The target is small ribosomal subunit protein bS20 from unclassified Planctomycetota.

Target sequence: MPHTRSAKKRHRQNVRRRARNKPVKTHLKTRVKKFNAAIAAGDAEQAKKQQLLLQKSFDRAVGRRIIHRNQARRKKSAAGLKLNKLLRADAGT

Starting nanobody, numbered sequentially: EVQLVESGGGLVQAGGSLRLSCVASGIVFGLDILAWYRQPPGNERDWVATILDGEPYYADSVKGRFTVSRDNAKNTLYLQMNSLEPEDTATYYCWDKDNGIWGQGTLVTVSS

This is the structural model for those sequences.
Amino acid sequence: MPHTRSAKKRHRQNVRRRARNKPVKTHLKTRVKKFNAAIAAGDAEQAKKQQLLLQKSFDRAVGRRIIHRNQARRKKSAAGLKLNKLLRADAGT
Amino acid sequence: EVQLVESGGGLVQAGGSLRLSCVASGIVFGLDILAWYRQPPGNERDWVATILDGEPYYADSVKGRFTVSRDNAKNTLYLQMNSLEPEDTATYYCWDKDNGIWGQGTLVTVSS
Repeated sequence: MPHTRSAKKRHRQNVRRRARNKPVKTHLKTRVKKFNAAIAAGDAEQAKKQQLLLQKSFDRAVGRRIIHRNQARRKKSAAGLKLNKLLRADAGT
Repeated sequence: EVQLVESGGGLVQAGGSLRLSCVASGIVFGLDILAWYRQPPGNERDWVATILDGEPYYADSVKGRFTVSRDNAKNTLYLQMNSLEPEDTATYYCWDKDNGIWGQGTLVTVSS
């Protein structure tokens, strides 16, 4: 399997794809960080706002095939659990 | 059931340091979120710092001066307070967000 025209094309496509996807993946990490910061501060209103933004960003990334839907589902589910814990604690205080 | 006991409070001069401890006892399943709050005299409780899934988060007023950490082997949450200012004077509380439990509090007084 020497260096073929098809192998060179695949390499160029992979470089372009990584460059396209990296800013989106960085944005997803930022959404998770902002959501976790709101949870950590106990700020229920900000946490609700950031959860919605997180869900939107992950769903868009799945639709663009930048991340797998199973990864997005796990991240959204983990966020929902943290928000439910915050809302339960607020009701008790 | 979890119980939280804070210690390490006292009188310290401005610019000084203190280390607070919060010992958690009992059955601690799902203990993912532990926090420090403080209540200055005559004011409401303010958030200070949180460990969330092993990661620290800080209020802007204490960032760079305070460090929160956790020793899972001792079930202890720590707050290292450096460069203390009179505005840091408060009763400091440990909070277990997962179980909705507060500690009794430890008083920190920072003199000028």

All structures and binding effects described here, however plausible, are computed predictions rather than measurements.

Round 1 makes the CDR3 mutation K97Q, replacing a lysine that hydrogen-bonds to the backbone of target I39 and packs against target L86. The mutation is predicted to strengthen binding, and the variant becomes the reference, the best design so far. Q97 only grazes target I39, K85, L86 and A89, and binder D32 loses its salt bridge to K85. Since contacts are lost, the gain may come from removing a positive charge near the target's lysines.

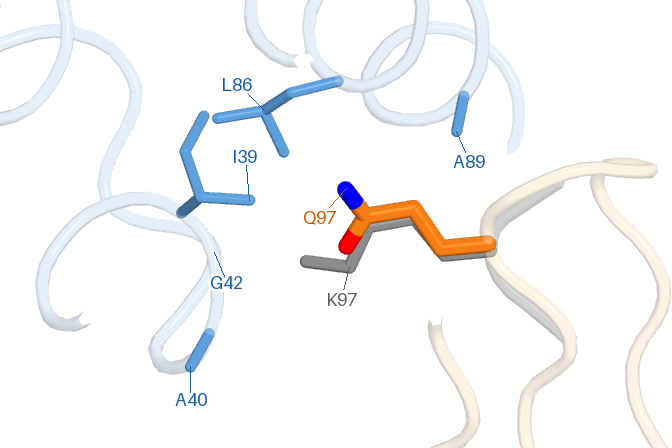
K97Q with target I39, A40, G42, L86 and A89, showing the old side chain in gray, the new one in orange and target residues in blue. These views use one predicted model apiece and draw its polar contacts as dashes; the text goes by what most predictions agree on, which may be fewer bonds.

Round 2 combines Q97G and G100A in CDR3, where Q97 makes only light contacts and G100 has no stable ones. The variant ranks higher and becomes the reference. G97 merely brushes target K85, A100 has no persistent partner, and binder L52 loses contact with target A40. The contacts do not explain the gain, which cannot be assigned to either mutation.

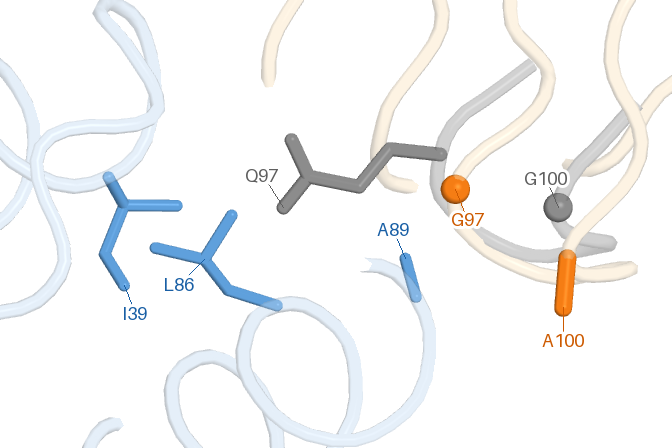
Q97G and G100A with target I39, L86 and A89.

Round 3 introduces G97F at the glycine that brushes target K85. This is expected to reduce affinity, and the reference is unchanged. F97 packs against target I39, K82, K85 and L86, and binder L52 regains target A40. The added contact brings no benefit, perhaps because a rigid aromatic ring fits awkwardly between the target helices.

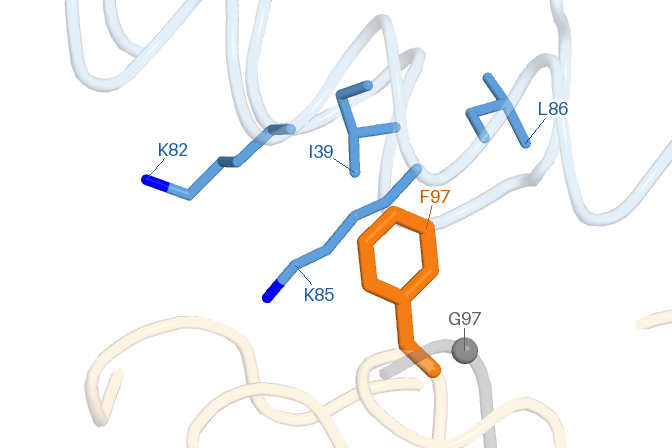
G97F with target I39, K82, K85 and L86.

Round 4 tests G97D at the same lightly engaged glycine. The mutation is predicted to destabilize the complex severely and is dropped. The nanobody adopts another pose, with D97 forming salt bridges to target R20 and R64. A carboxylate may be poorly suited to the original spot near target I39 and L86, and this basic protein offers it partners elsewhere.

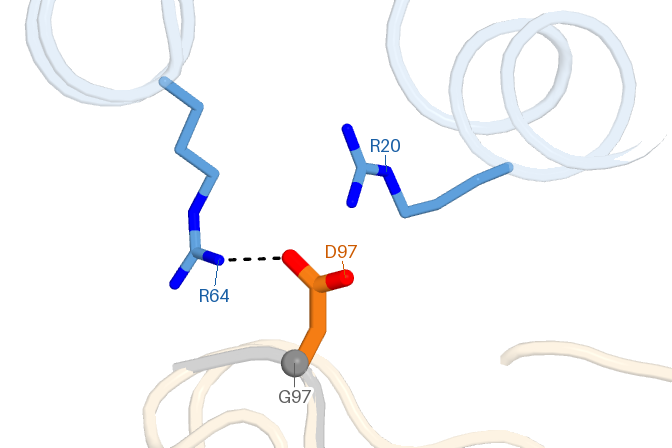
G97D with target R20 and R64, the reference binder overlaid on the variant's pose.

Round 5 makes G30R in CDR1, L52I in CDR2 and G97R. In the reference, G30 has no stable contact, L52 packs against target N36, I39 and K82, and G97 grazes target K85. The variant ranks far lower and is discarded. The pose shifts, and binder W95 loses target A89. R30 finds no partner, I52 adds target A40, and R97 contacts target I39 and L86 much as the original lysine did. Added positive charge against a basic target is a plausible cause, though no mutation is isolated.

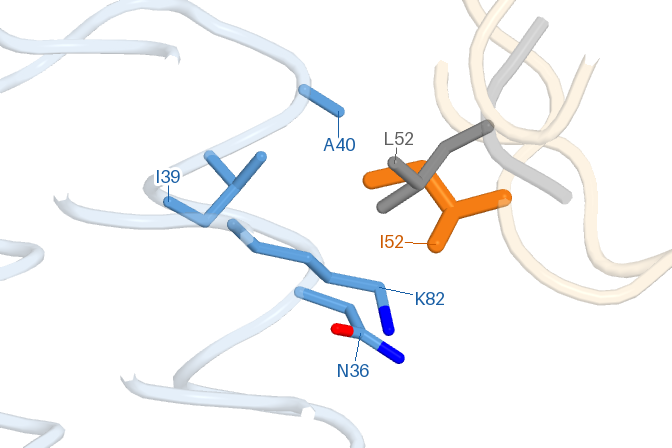
L52I with target N36, I39, A40 and K82.

Round 6 pairs G30N with L52I, again changing the noncontacting glycine and the leucine that lies against target N36, I39 and K82. The pair is predicted to impair binding greatly and is not kept. No reliable pose emerges. Either mutation could be responsible; one possibility is that CDR1 needs the backbone freedom of glycine at position 30.

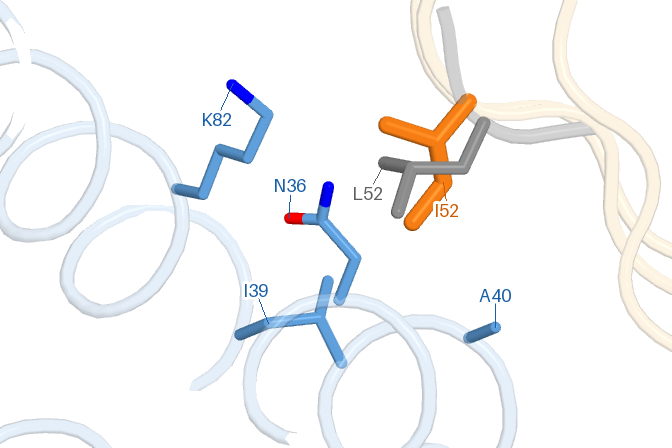
L52I with target N36, I39, A40 and K82.

Round 7 introduces V28T and L31N at CDR1 positions that have no lasting target contact. These mutations are expected to enhance affinity, and both enter the reference. Neither new residue engages the target, but binder D32 gains packing and a salt bridge with target K82, and binder I33 now packs against that lysine too. The more polar loop may settle in a way that presents these neighbors better.

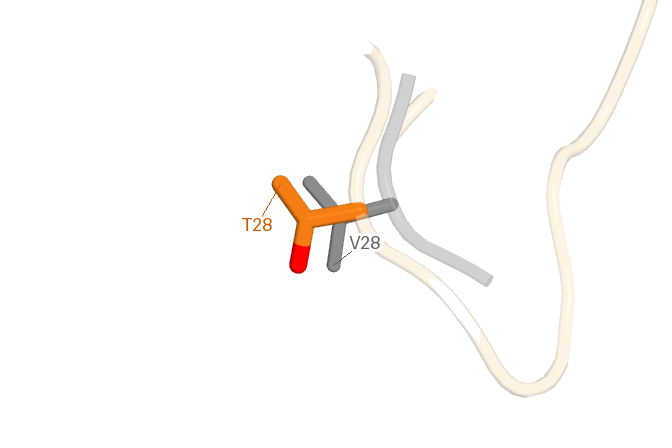
V28T, with no target residue near enough to be drawn.

Round 8 combines D32N, L52I and G97L. Beforehand, D32 forms salt bridges with target K82 and K85, L52 packs against target N36, I39 and K82, and G97 skims target K85 and R88. The combination is predicted to stabilize the complex and becomes the reference. I52 adds target A40 and L97 packs against target K85 and L86, while N32 disengages and binder I33 loses contact with K85. Nonpolar packing may outweigh the lost salt bridges, but the individual contributions are unresolved.

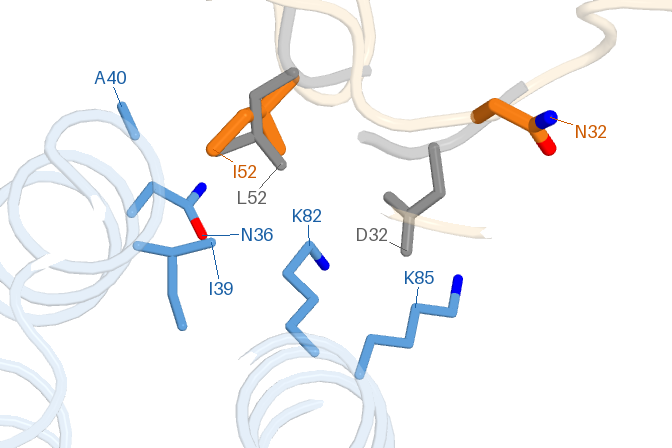
L52I and D32N with target N36, I39, A40, K82 and K85.

Round 9 makes I33Q in CDR1, replacing the isoleucine that rests against target K82. Binding is predicted to weaken sharply, so I33 stays. Q33 makes only slight contact with target I39, and binder L97 loses target L86. The isoleucine probably both covers the aliphatic part of K82 and supports CDR3 packing, roles that a polar amide fills poorly.

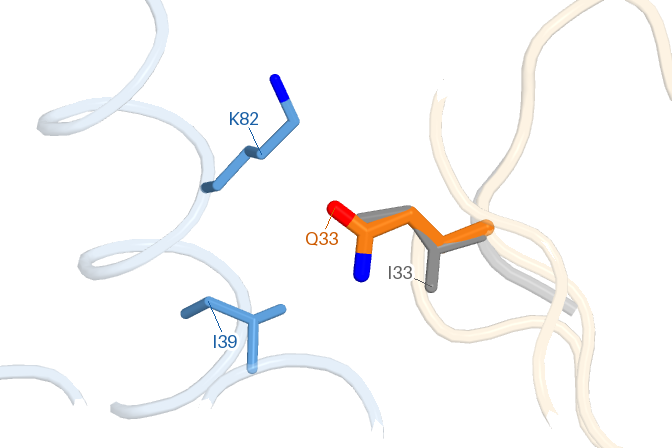
I33Q with target I39 and K82.

Round 10 alters CDR2 with T50W, I52W and D53E. T50 packs against target A40 and hydrogen-bonds to its backbone, I52 contacts target N36, I39, A40 and K82, and D53 forms a salt bridge with K82. The variant ranks much lower and is set aside. Its pose cannot be assigned with confidence. The tryptophans probably crowd a close-fitting surface, and the threonine hydroxyl is lost, although the longer acid may also contribute.

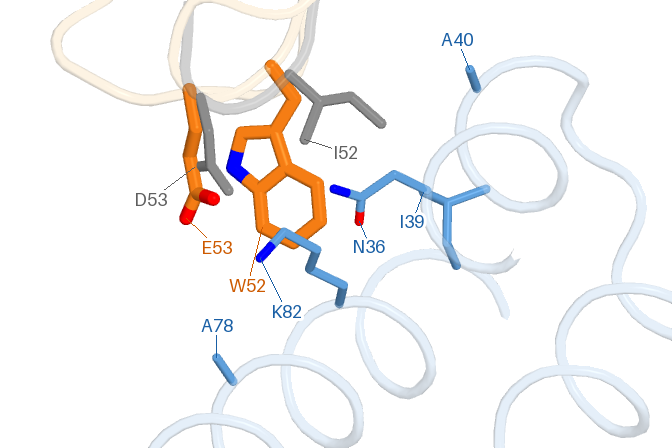
I52W and D53E with target N36, I39, A40, A78 and K82, the variant overlaid on the reference pose.

Round 11 tests Y57A in CDR2, removing a ring that packs against target N36, A37 and A40. A large reduction in affinity is expected, and the tyrosine is retained. The model finds no dependable pose. The broad ring likely covers a helical face, left shallow by its alanines, that a methyl group cannot reach.

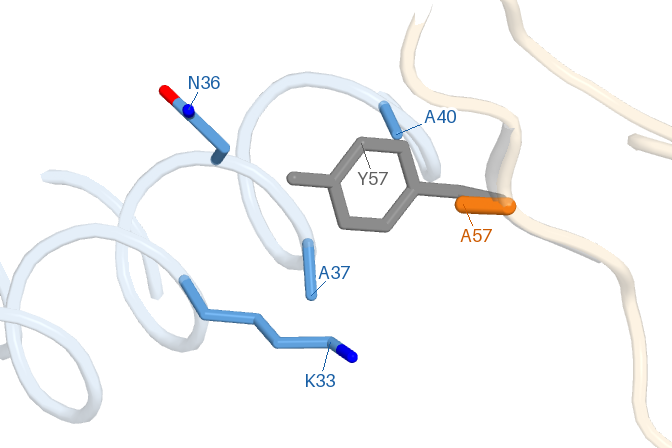
Y57A with target K33, N36, A37 and A40, the variant overlaid on the reference pose.

Round 12 combines Y57A with D98N in CDR3. Y57 covers target N36, A37 and A40, while D98 packs against target K85 and forms a salt bridge with it. The pair is predicted to destabilize the complex markedly and is not carried forward. Again the pose is uncertain. Because Y57A alone has a comparable effect, little can be inferred about D98N.

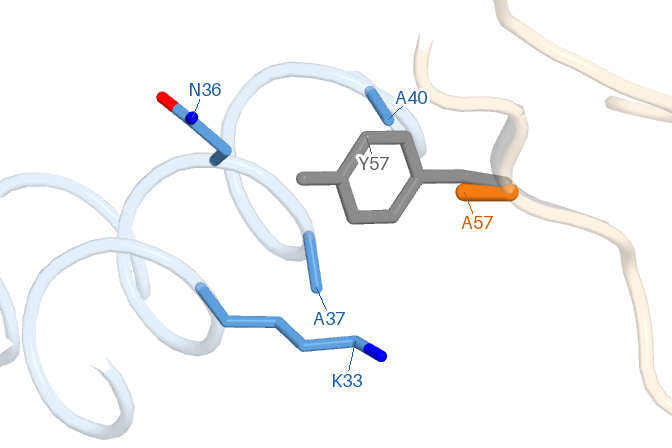
Y57A with target K33, N36, A37 and A40, the variant overlaid on the reference pose.

Round 13 makes D98Q alone, replacing the aspartate paired with target K85. This is predicted to impair binding, and the reference stands. Q98 hardly reaches K85, and the salt bridge is gone. The negative charge appears useful here, although the longer side chain may also fit less well.

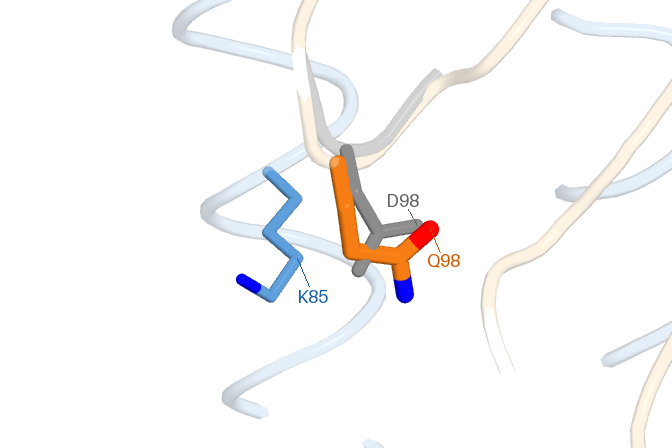
D98Q with target K85.

Round 14 introduces D53L and L97V, changing the salt-bridge partner of target K82 and the leucine against target K85 and L86. The variant ranks far below the reference and is dropped. No trustworthy pose is obtained. Leucine cannot pair with the lysine's charge, and valine may be too short to reach L86; either change could account for the result.

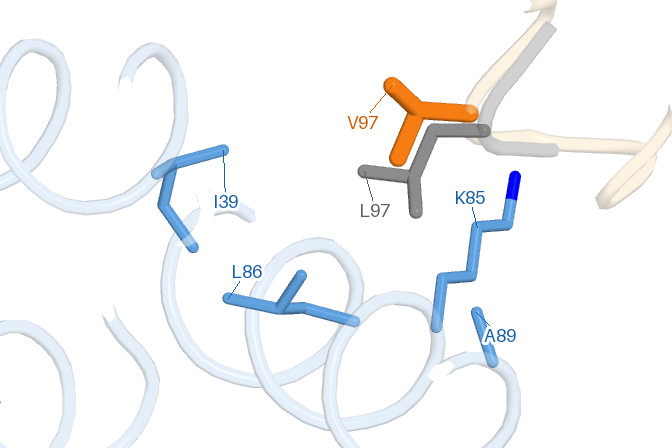
L97V with target I39, K85, L86 and A89.

Round 15 makes I52R, D53S and Y57A. The original residues together cover target N36, A37, I39 and A40 and engage target K82. The set is expected to reduce affinity greatly, and none of it is kept. The pose is unresolved. Y57A could suffice as the cause, although exchanging an acid for an arginine near K82 is probably unfavorable too.

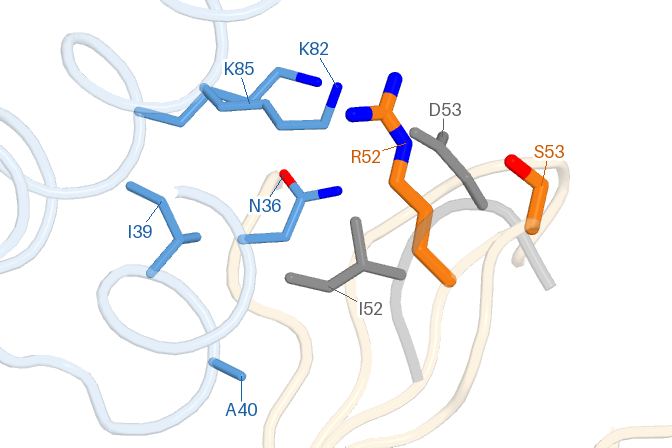
I52R and D53S with target N36, I39, A40, K82 and K85, the variant overlaid on the reference pose.

Round 16 pairs Y57Q with A100G. Y57 lies against target N36, A37 and A40, and in the current reference A100 packs against target A89. The pair is predicted to weaken binding substantially and is discarded. The nanobody docks differently, with Q57 against target P23 and T26 and hydrogen-bonded to the P23 backbone, while G100 has no stable contact. Loss of the ring is the likelier cause given round 11, but A100G may add to it.

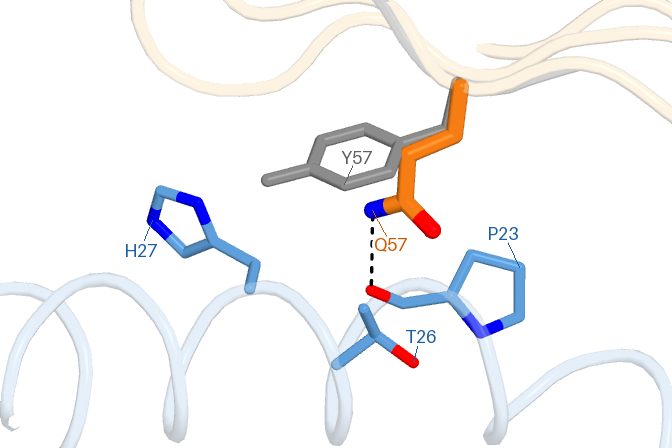
Y57Q with target P23, T26 and H27, the reference binder overlaid on the variant's pose.

Round 17 tests I52W and Y57N, replacing residues that share the target surface around N36 and A40. The variant ranks much lower, leaving the reference in place. In a different pose, W52 packs against target V24, H27, S57 and R60, while N57 contacts target T26 and hydrogen-bonds to target T30. Enlarging one side chain while shrinking the other probably spoils the fit to the original site.

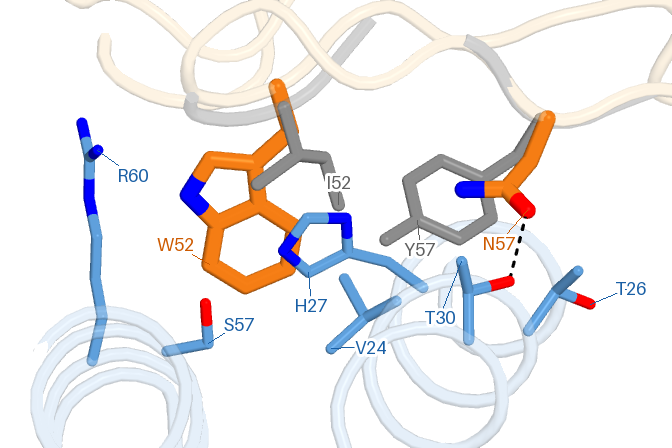
I52W and Y57N with target V24, T26, H27, T30, S57 and R60, the reference binder overlaid on the variant's pose.

Round 18 makes I52L, restoring leucine where isoleucine contacts target N36, I39, A40 and K82. Predicted binding is essentially unchanged, and I52 remains. L52 touches the same residues, so either isomer seems to fit. This suggests that the gain in round 8 comes from D32N, G97L or both, and that the losses in rounds 5 and 6 stem from the mutations accompanying L52I.

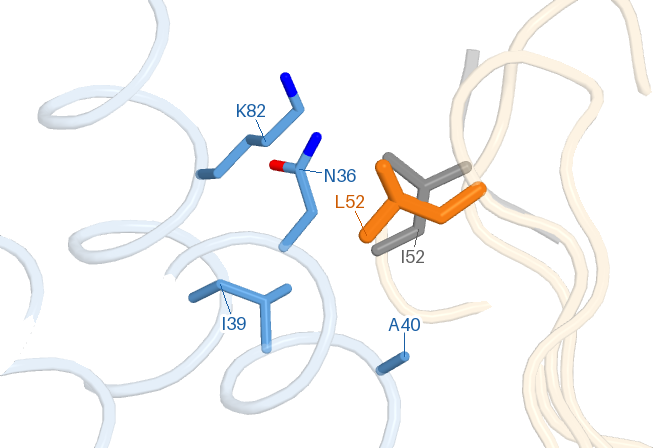
I52L with target N36, I39, A40 and K82.

Round 19 combines I52R and L97I, changing the residues that pack against target N36, I39, A40 and K82 and against target K85 and L86, respectively. The pair is predicted to impair binding severely and is not adopted. The nanobody moves, placing R52 against target L52 and I97 against target K48. An arginine probably suits neither the nonpolar patch nor the adjacent K82, though the altered branching at position 97 may also matter.

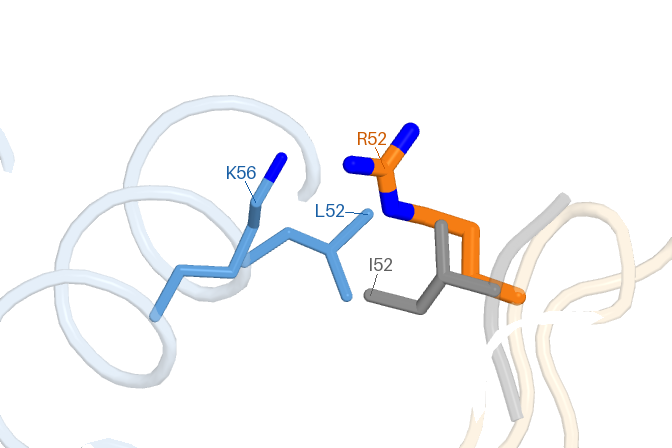
I52R with target L52 and K56, the reference binder overlaid on the variant's pose.

The best design is the round 8 variant, which ranks far above the starting nanobody and has a confidently predicted interface. Relative to the start, it carries V28T, L31N, D32N, L52I, K97L and G100A.

Final sequence: EVQLVESGGGLVQAGGSLRLSCVASGITFGNNILAWYRQPPGNERDWVATIIDGEPYYADSVKGRFTVSRDNAKNTLYLQMNSLEPEDTATYYCWDLDNAIWGQGTLVTVSS

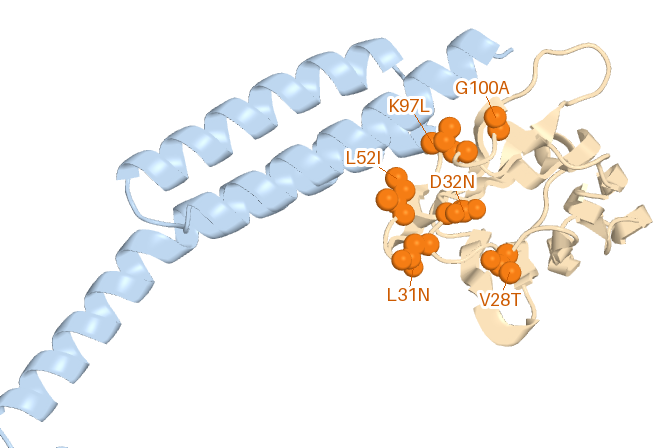
The final complex, with the target in pale blue, the binder in pale orange and side chains that differ from the start as orange spheres.

The predictions favor a binder that covers the target's helical patch of N36, A37, I39, A40 and A41 together with K82, K85, L86 and A89. On the first patch, they favor the ring of binder Y57 and a medium aliphatic residue, isoleucine or leucine, at position 52. Framework W47 and CDR2 T50 pack against target A40 and hydrogen-bond to its backbone, though neither is tested alone. On the second, binder I33 packs against K82, L97 against K85 and L86, and W95 and A100 against A89. Acids at binder positions 53 and 98 pair with K82 and K85, with more direct evidence for D98, whereas the acid at 32 appears dispensable. Polar residues at 28 and 31 are favored as a pair.

The predictions disfavor removing the ring at binder position 57, a polar replacement for I33, and charged or aromatic residues at 97. Tryptophan or arginine at 52 and replacement of G30 also appear unfavorable, although these occur only alongside other mutations. Overall, the models favor closely fitted nonpolar side chains flanked by well-placed acids, without added positive charge.